The target was the Xcc1710-like domain-containing protein from Pseudomonadota.

Target sequence: MKLSPLLSKDKQVIKAYDSSGFDVNGKHYNASIFVTSNQTEIWNVEGDPQKLKYSDFEEYISNKNLDVLLVGTGIKFVMIPQQLRQSMRNVGIGVECMDTAAGCRTYNILLSEGRSVAAALMIAG

Starting minibinder sequence: MSKKEEILAFIRVFSRALKGFENPEEGDEILANMAAKVREIAKTPEEFERLLKAGYEKYMRRRQ

Predicted starting complex, target first:
């Protein structure tokens, strides 16, 4: 019996992504997602990355003890609000944004290194 | 060096480097290996970022 399932083949790896959504370990999501090593959730966000607020993340980051959050802003990189960055810093979470394709690739690499990272990925369609 | 700040530095370099590789899977592995080596010698997140960027740029020059 493994004591650390985060290092197993059951880790939430993003296998594919396109304008229609994401394939995470063989399950398809046709919506924005919030993914950690052991969980993938539908991320209920809409519209413009420039209007993202702390409340868009709050239920997803609660009780997960996250240090770093990747934000994938869709097909192109879009800067997220400074107030959001500050709110996340205030709860101990470092945030970096990039376009969603870059976010998926970066998340997978950090996951493979055993890093504690989450990704909030807007659909690129 | 803080693990959080190292991760953030890696993300910043990686996001810029991604467009330099024709084969995404090959490029990702190369960058991850460079990061592992730089992690052993860098003493600050700023040094980690600088050294990783330099390693990537040197690698790209050799492929030309």
């Amino acid at each position: 019996m493994k004591l650390s399932p985060l290092l197993s083949k059951d880790k939430q790896v993003i296998k594919a992504y396109d304008s229609s959504g994401f394939d995470v370990n063989g399950k398809h999501y046709n919506a924005s997602i919030f993914v950690t090593s052991n969980q993938t959730e539908i991320w209920n966000v809409e519209g413009d990355p420039q209007k993202l607020k702390y409340s868009d993340f709050e239920e997803y980051i609660s009780n997960k003890n996250l240090d770093v959050l990747l934000v994938g802003t869709g097909i192109k990189f879009v800067m997220i609000p400074q107030q959001l960055r500050q709110s996340m810093r205030n709860v101990g979470i470092g945030v970096e944004c990039m376009d969603t394709a870059a976010g998926c690739r970066t998340y997978n690499i950090l996951l493979s290194e055993g890093r504690s990272v989450a990704a909030a990925l807007m659909i690129a369609g | 060096m803080s693990k959080k700040e190292e991760i953030l530095a890696f993300i910043r370099v990686f996001s810029r480097a991604l467009k330099g590789f024709e084969n995404p899977e090959e490029g990702d592995e190369i960058l991850a290996n460079m990061a592992a080596k730089v992690r052993e010698i860098a003493k600050t997140p700023e040094e980690f970022e600088r050294l990783l960027k330099a390693g990537y740029e040197k690698y790209m020059r050799r492929r030309q």

All structures and effects on binding described here were computed predictions, and none was measured.

Step 1 changed the binder's first helix, E to R at position 6 and L to F at position 18, and the modelled interaction got weaker. In the starting design, which served as the baseline, E6 formed a salt bridge with target R115, and L18 packed against target A102 and R105. The mutant could not be placed reliably on the target. Charge reversal and added bulk were both possible causes.

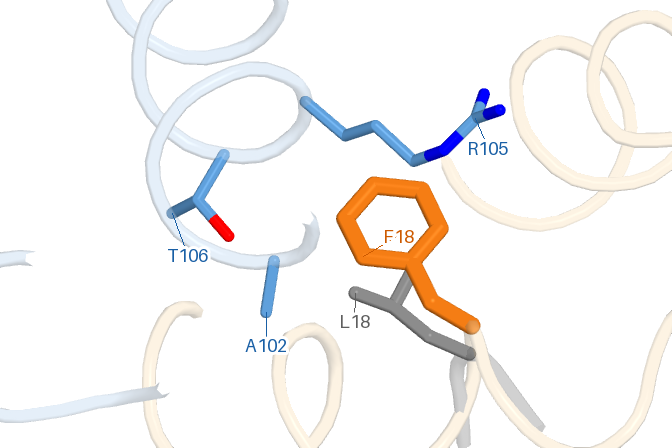
L to F at binder position 18 near target A102, R105 and T106, with the old side chain in gray, the new one in orange and target residues in blue. Dashes in these pictures mark polar contacts in a single prediction; only those that persist from model to model count as bonds in the text.

Step 2 made E to R at position 6 alone, which was predicted to weaken binding. Again no dependable pose emerged. Putting a positive side chain beside target R115 probably turned an attraction into a repulsion. This mutation was enough to account for step 1, leaving the effect of F18 unknown.

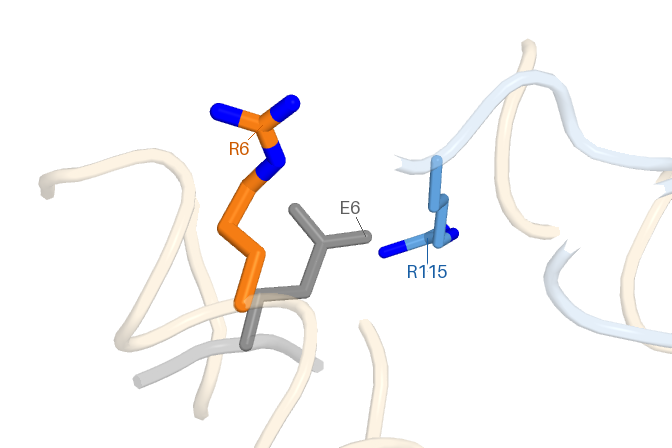
E to R at binder position 6, with target R115.

Step 3 combined L to Y at position 8 with R to S at position 39, for a predicted loss. Binder L8 had rested on target strand residues V68, G94 and E96, while R39, in the second helix, had formed a salt bridge with target E113. The new pose was uncertain. Tyrosine may have been too large against the strands, and serine could not replace the bridge.

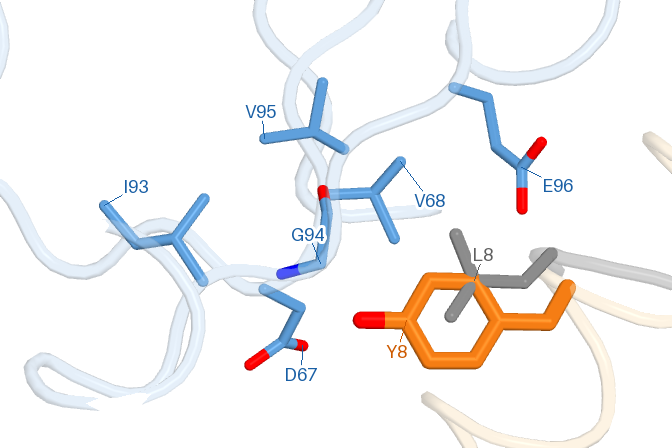
L to Y at binder position 8, with target V68, G94, V95 and E96.

In step 4, L to K at position 18 and R to I at position 39 were together expected to hurt, and gave no trustworthy complex. Lysine would bring a positive charge near target R105, and isoleucine would remove the charge that paired with target E113. Either could have been responsible.

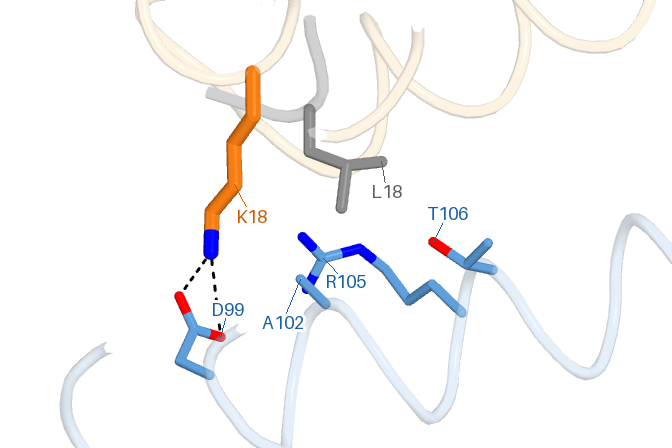
L to K at binder position 18, with target D99, A102, R105 and T106.

Step 5 tried K to Y at position 4, and the modelled interaction weakened. Near the start of the first helix, binder K4 had lain against target D67 and hydrogen-bonded to the backbone of target G92. With tyrosine, the binder's placement became unclear. A rigid, uncharged ring may have suited these loops less well than a flexible, positive chain.

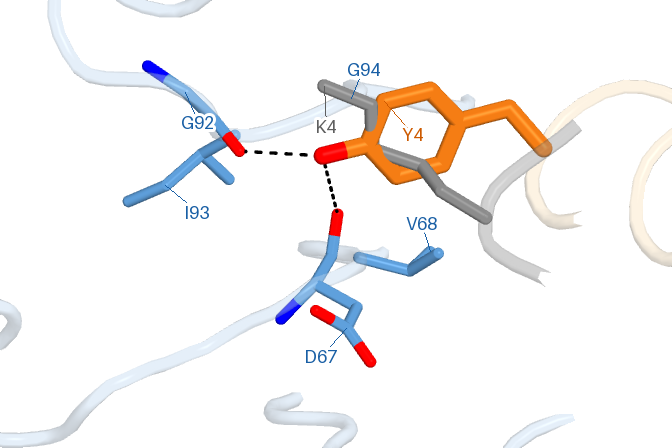
K to Y at binder position 4, with target D67, V68 and G92.

Step 6 paired K to R at position 4 with L to E at position 18, and predicted binding was essentially unchanged. Binder R4 kept the contacts with target D67 and G92, but came near the like charge of target R89. Binder E18 still touched target A102 and now formed a salt bridge with target R105, where leucine had only packed. The effects may have cancelled, or both may have been small. Neither mutation was kept.

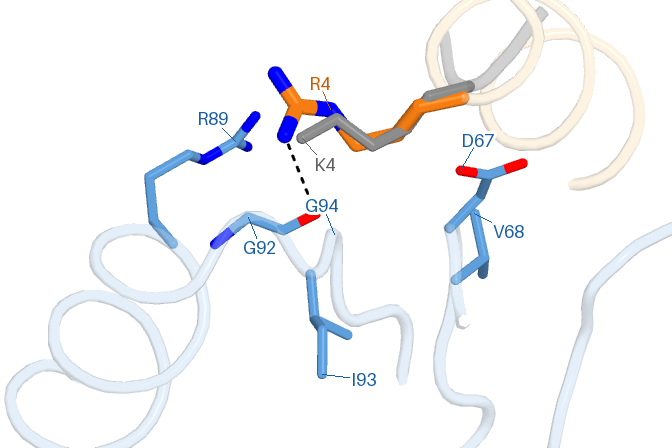
K to R at binder position 4, with target D67, R89 and G92.

Step 7, I to E at position 7 with R to Y at position 39, was a predicted loss. Binder I7 had nestled among target V68, L110 and R115, a largely nonpolar setting where burying a carboxylate would probably be costly. Tyrosine also gave up the charge facing target E113. The model found no convincing arrangement, and the two effects could not be separated.

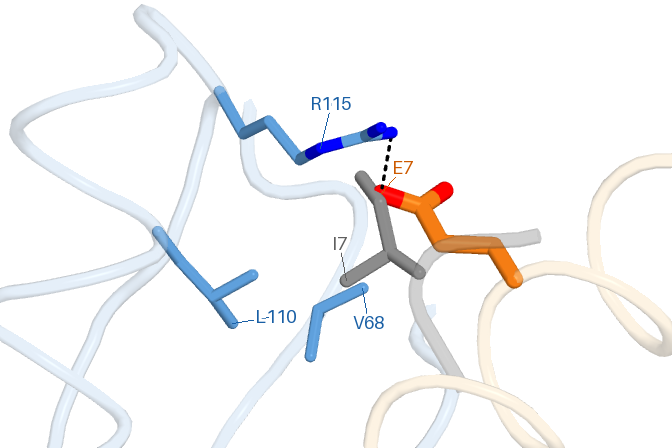
I to E at binder position 7, with target V68, L110 and R115.

Step 8 introduced D to G at position 28 and R to S at position 39, which were predicted to weaken binding. Binder D28, in the second helix, had touched target I109 and formed a salt bridge with target R105. The pair removed the charges behind that helix's salt bridges, and glycine may also have loosened the helix. No reliable pose remained.

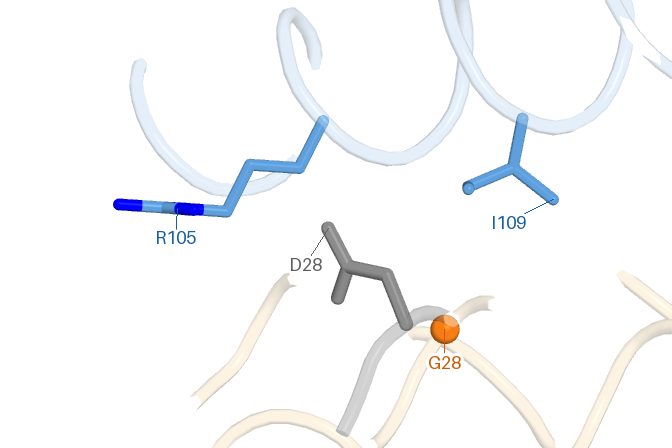
D to G at binder position 28, with target R105 and I109.

With L to F at position 8 and D to N at position 28 in step 9, the modelled interaction got weaker. Phenylalanine, like the earlier tyrosine, may have crowded target V68 and G94. Asparagine kept the shape of aspartate but lacked its charge for target R105. The docking was too doubtful to show which mattered.

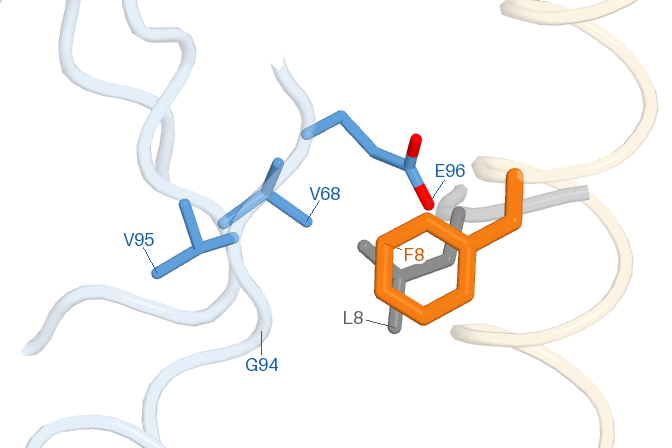
L to F at binder position 8, with target V68, G94, V95 and E96.

Step 10 made E to W at position 6 and I to S at position 7, a combination expected to hurt. Tryptophan could not form the salt bridge with target R115, and small, polar serine would cover little of target V68 and L110. These neighboring losses might explain why the model could not settle on a binding mode.

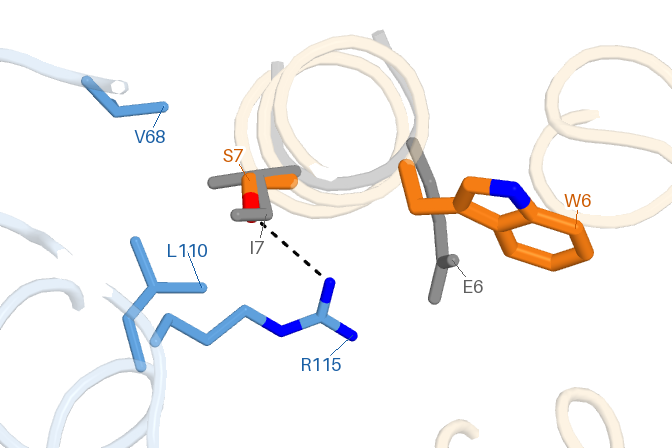
E to W at binder position 6 and I to S at position 7, with target V68, L110 and R115.

Step 11 tested R to I at position 39 by itself and gave a predicted loss, again without a credible pose. Binder R39 had packed against target R115 despite their like charges, but its bridge to target E113 apparently outweighed that drawback. This fitted all the earlier pairs that replaced R39, so their partner mutations could not be blamed with certainty.

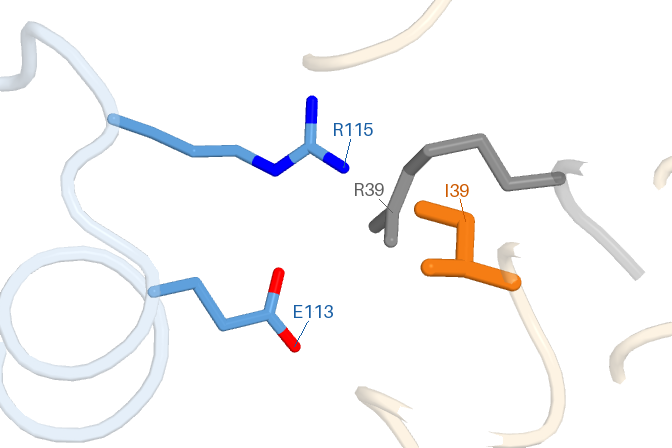
R to I at binder position 39, with target E113 and R115.

K to S at position 4, in step 12, was predicted to weaken binding. The complex was poorly defined, and serine was probably too short to reach target D67 and the G92 backbone. Taken with the tyrosine and arginine variants, this suggested a preference for a long, positive side chain.

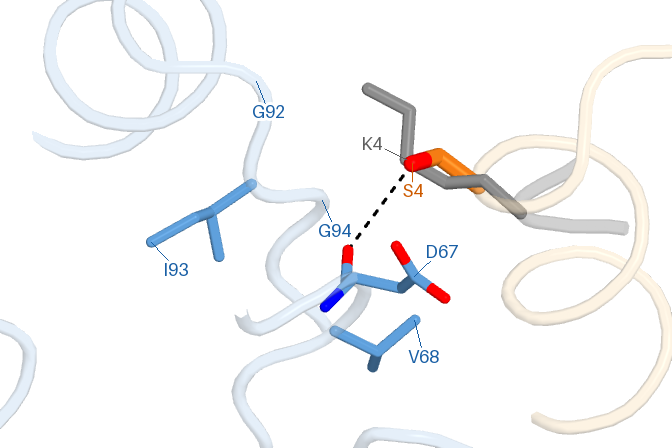
K to S at binder position 4, with target D67, V68 and G92.

Step 13 made D to E at position 28, and the modelled interaction got much stronger. Binder E28 had the same partners as aspartate, packing on target R105 and I109 and forming a salt bridge with R105. Elsewhere, binder E25 gained its own bridge to target R105, while binder L8 lost contact with target E96 and binder L18 with target A102. The extra methylene may have let the second helix settle where both glutamates could reach the arginine. This design became the baseline.

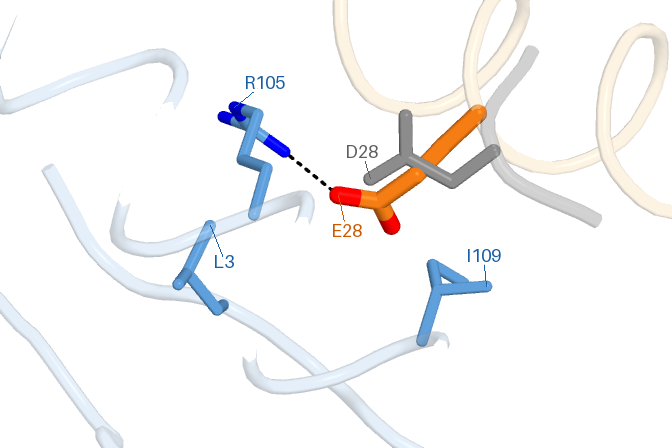
D to E at binder position 28, with target R105 and I109.

Step 14 combined S to R at position 15 with the reversion E to D at position 28, for a large predicted loss. Binder R15 kept serine's contact with target M98, and added a salt bridge to target E96 and a hydrogen bond to the target C97 backbone. Binder D28 still bridged to target R105, and the contacts shed in step 13 returned. However, binder P24 and E25 lost their hold on target R105, and binder K19 lost a salt bridge with target D99. Undoing E28 was a likely cause, though R15 may have contributed. The baseline kept S15 and E28.

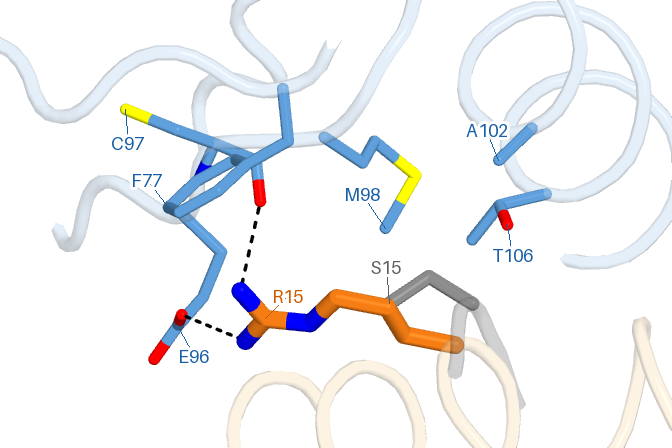
S to R at binder position 15, with target E96, C97 and M98.

In step 15, I to A at position 11 and F to Y at position 14 were predicted to strengthen binding. In the middle of the first helix, binder I11 had touched target L70, E96, M98, T106 and L110, of which alanine retained only E96. Binder Y14 packed on target T106 and I109, just as phenylalanine had. Binder L8 gained contact with target V95, and binder R16 formed a salt bridge with target E96. The smaller side chain may have let the helix reseat, but the contacts did not clearly explain the gain, and neither mutation was tested alone. Both were carried into the new baseline.

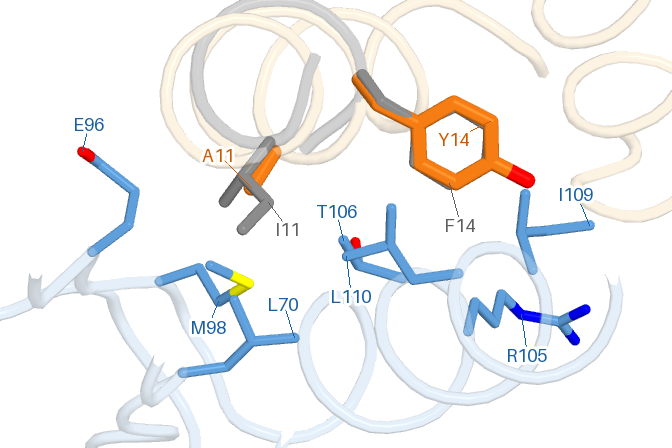
I to A at binder position 11 and F to Y at position 14, with target L70, E96, M98, T106, I109 and L110.

Step 16 applied S to R at position 15 and E to D at position 28 to this baseline, and the modelled interaction became far weaker. Binder R15 packed on target F77 as well as M98, and again engaged target E96 and the C97 backbone. Binder D28 kept the bridge to target R105 and added contact with target I109, while binder L8, F10 and Y14 also picked up contacts. Binder R16 lost its bridge to target E96, perhaps displaced by R15. The added contacts did not explain so large a drop, and the pair was discarded.

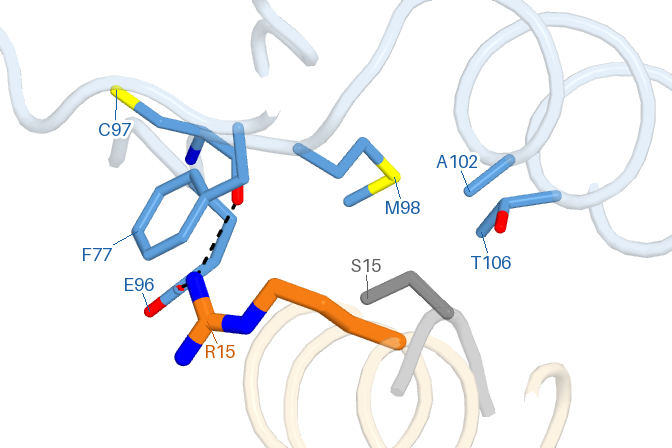
S to R at binder position 15, with target F77, E96, C97 and M98.

The best design came from step 15 and carried A11, Y14 and E28. It had a confidently modelled interface and was predicted to bind much more strongly than the starting design.

Final sequence: MSKKEEILAFARVYSRALKGFENPEEGEEILANMAAKVREIAKTPEEFERLLKAGYEKYMRRRQ

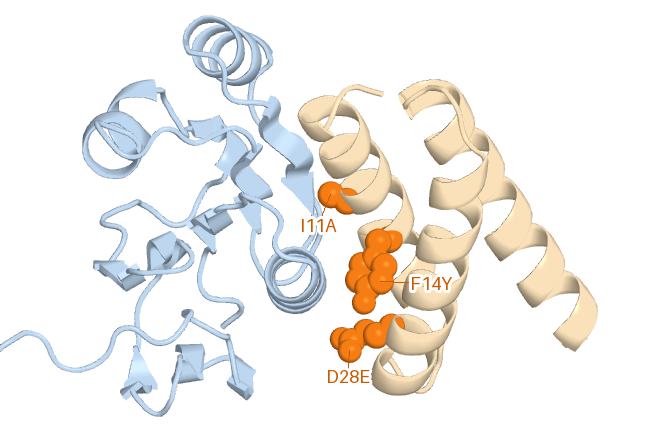
The final complex, with the target in pale blue, the binder in pale orange and side chains that differ from the start as orange spheres.

For this target, the predictions favored a nonpolar helix face surrounded by matched charges. Binder I7, L8, F10 and Y14 covered target V68, G94, V95, T106, I109 and L110, and alanine was sufficient at position 11 alongside Y14. The clearest preference was for glutamate at binder position 28, facing target R105 together with binder E25. The models also favored an acid at position 6 for target R115, arginine at 39 for target E113, and a long, positive side chain at 4 near target D67 and G92. Binder R12 and R16 paired with target E96, and binder K19 with target D99, though these positions were never varied.

The predictions argued against reversing the charge at binder position 6, losing it at 4 or 39, and combining R15 with D28. Polar residues at 7, aromatic rings at 8 and neutral residues at 28 also appeared unfavorable, but only in pairs, so that evidence was less certain.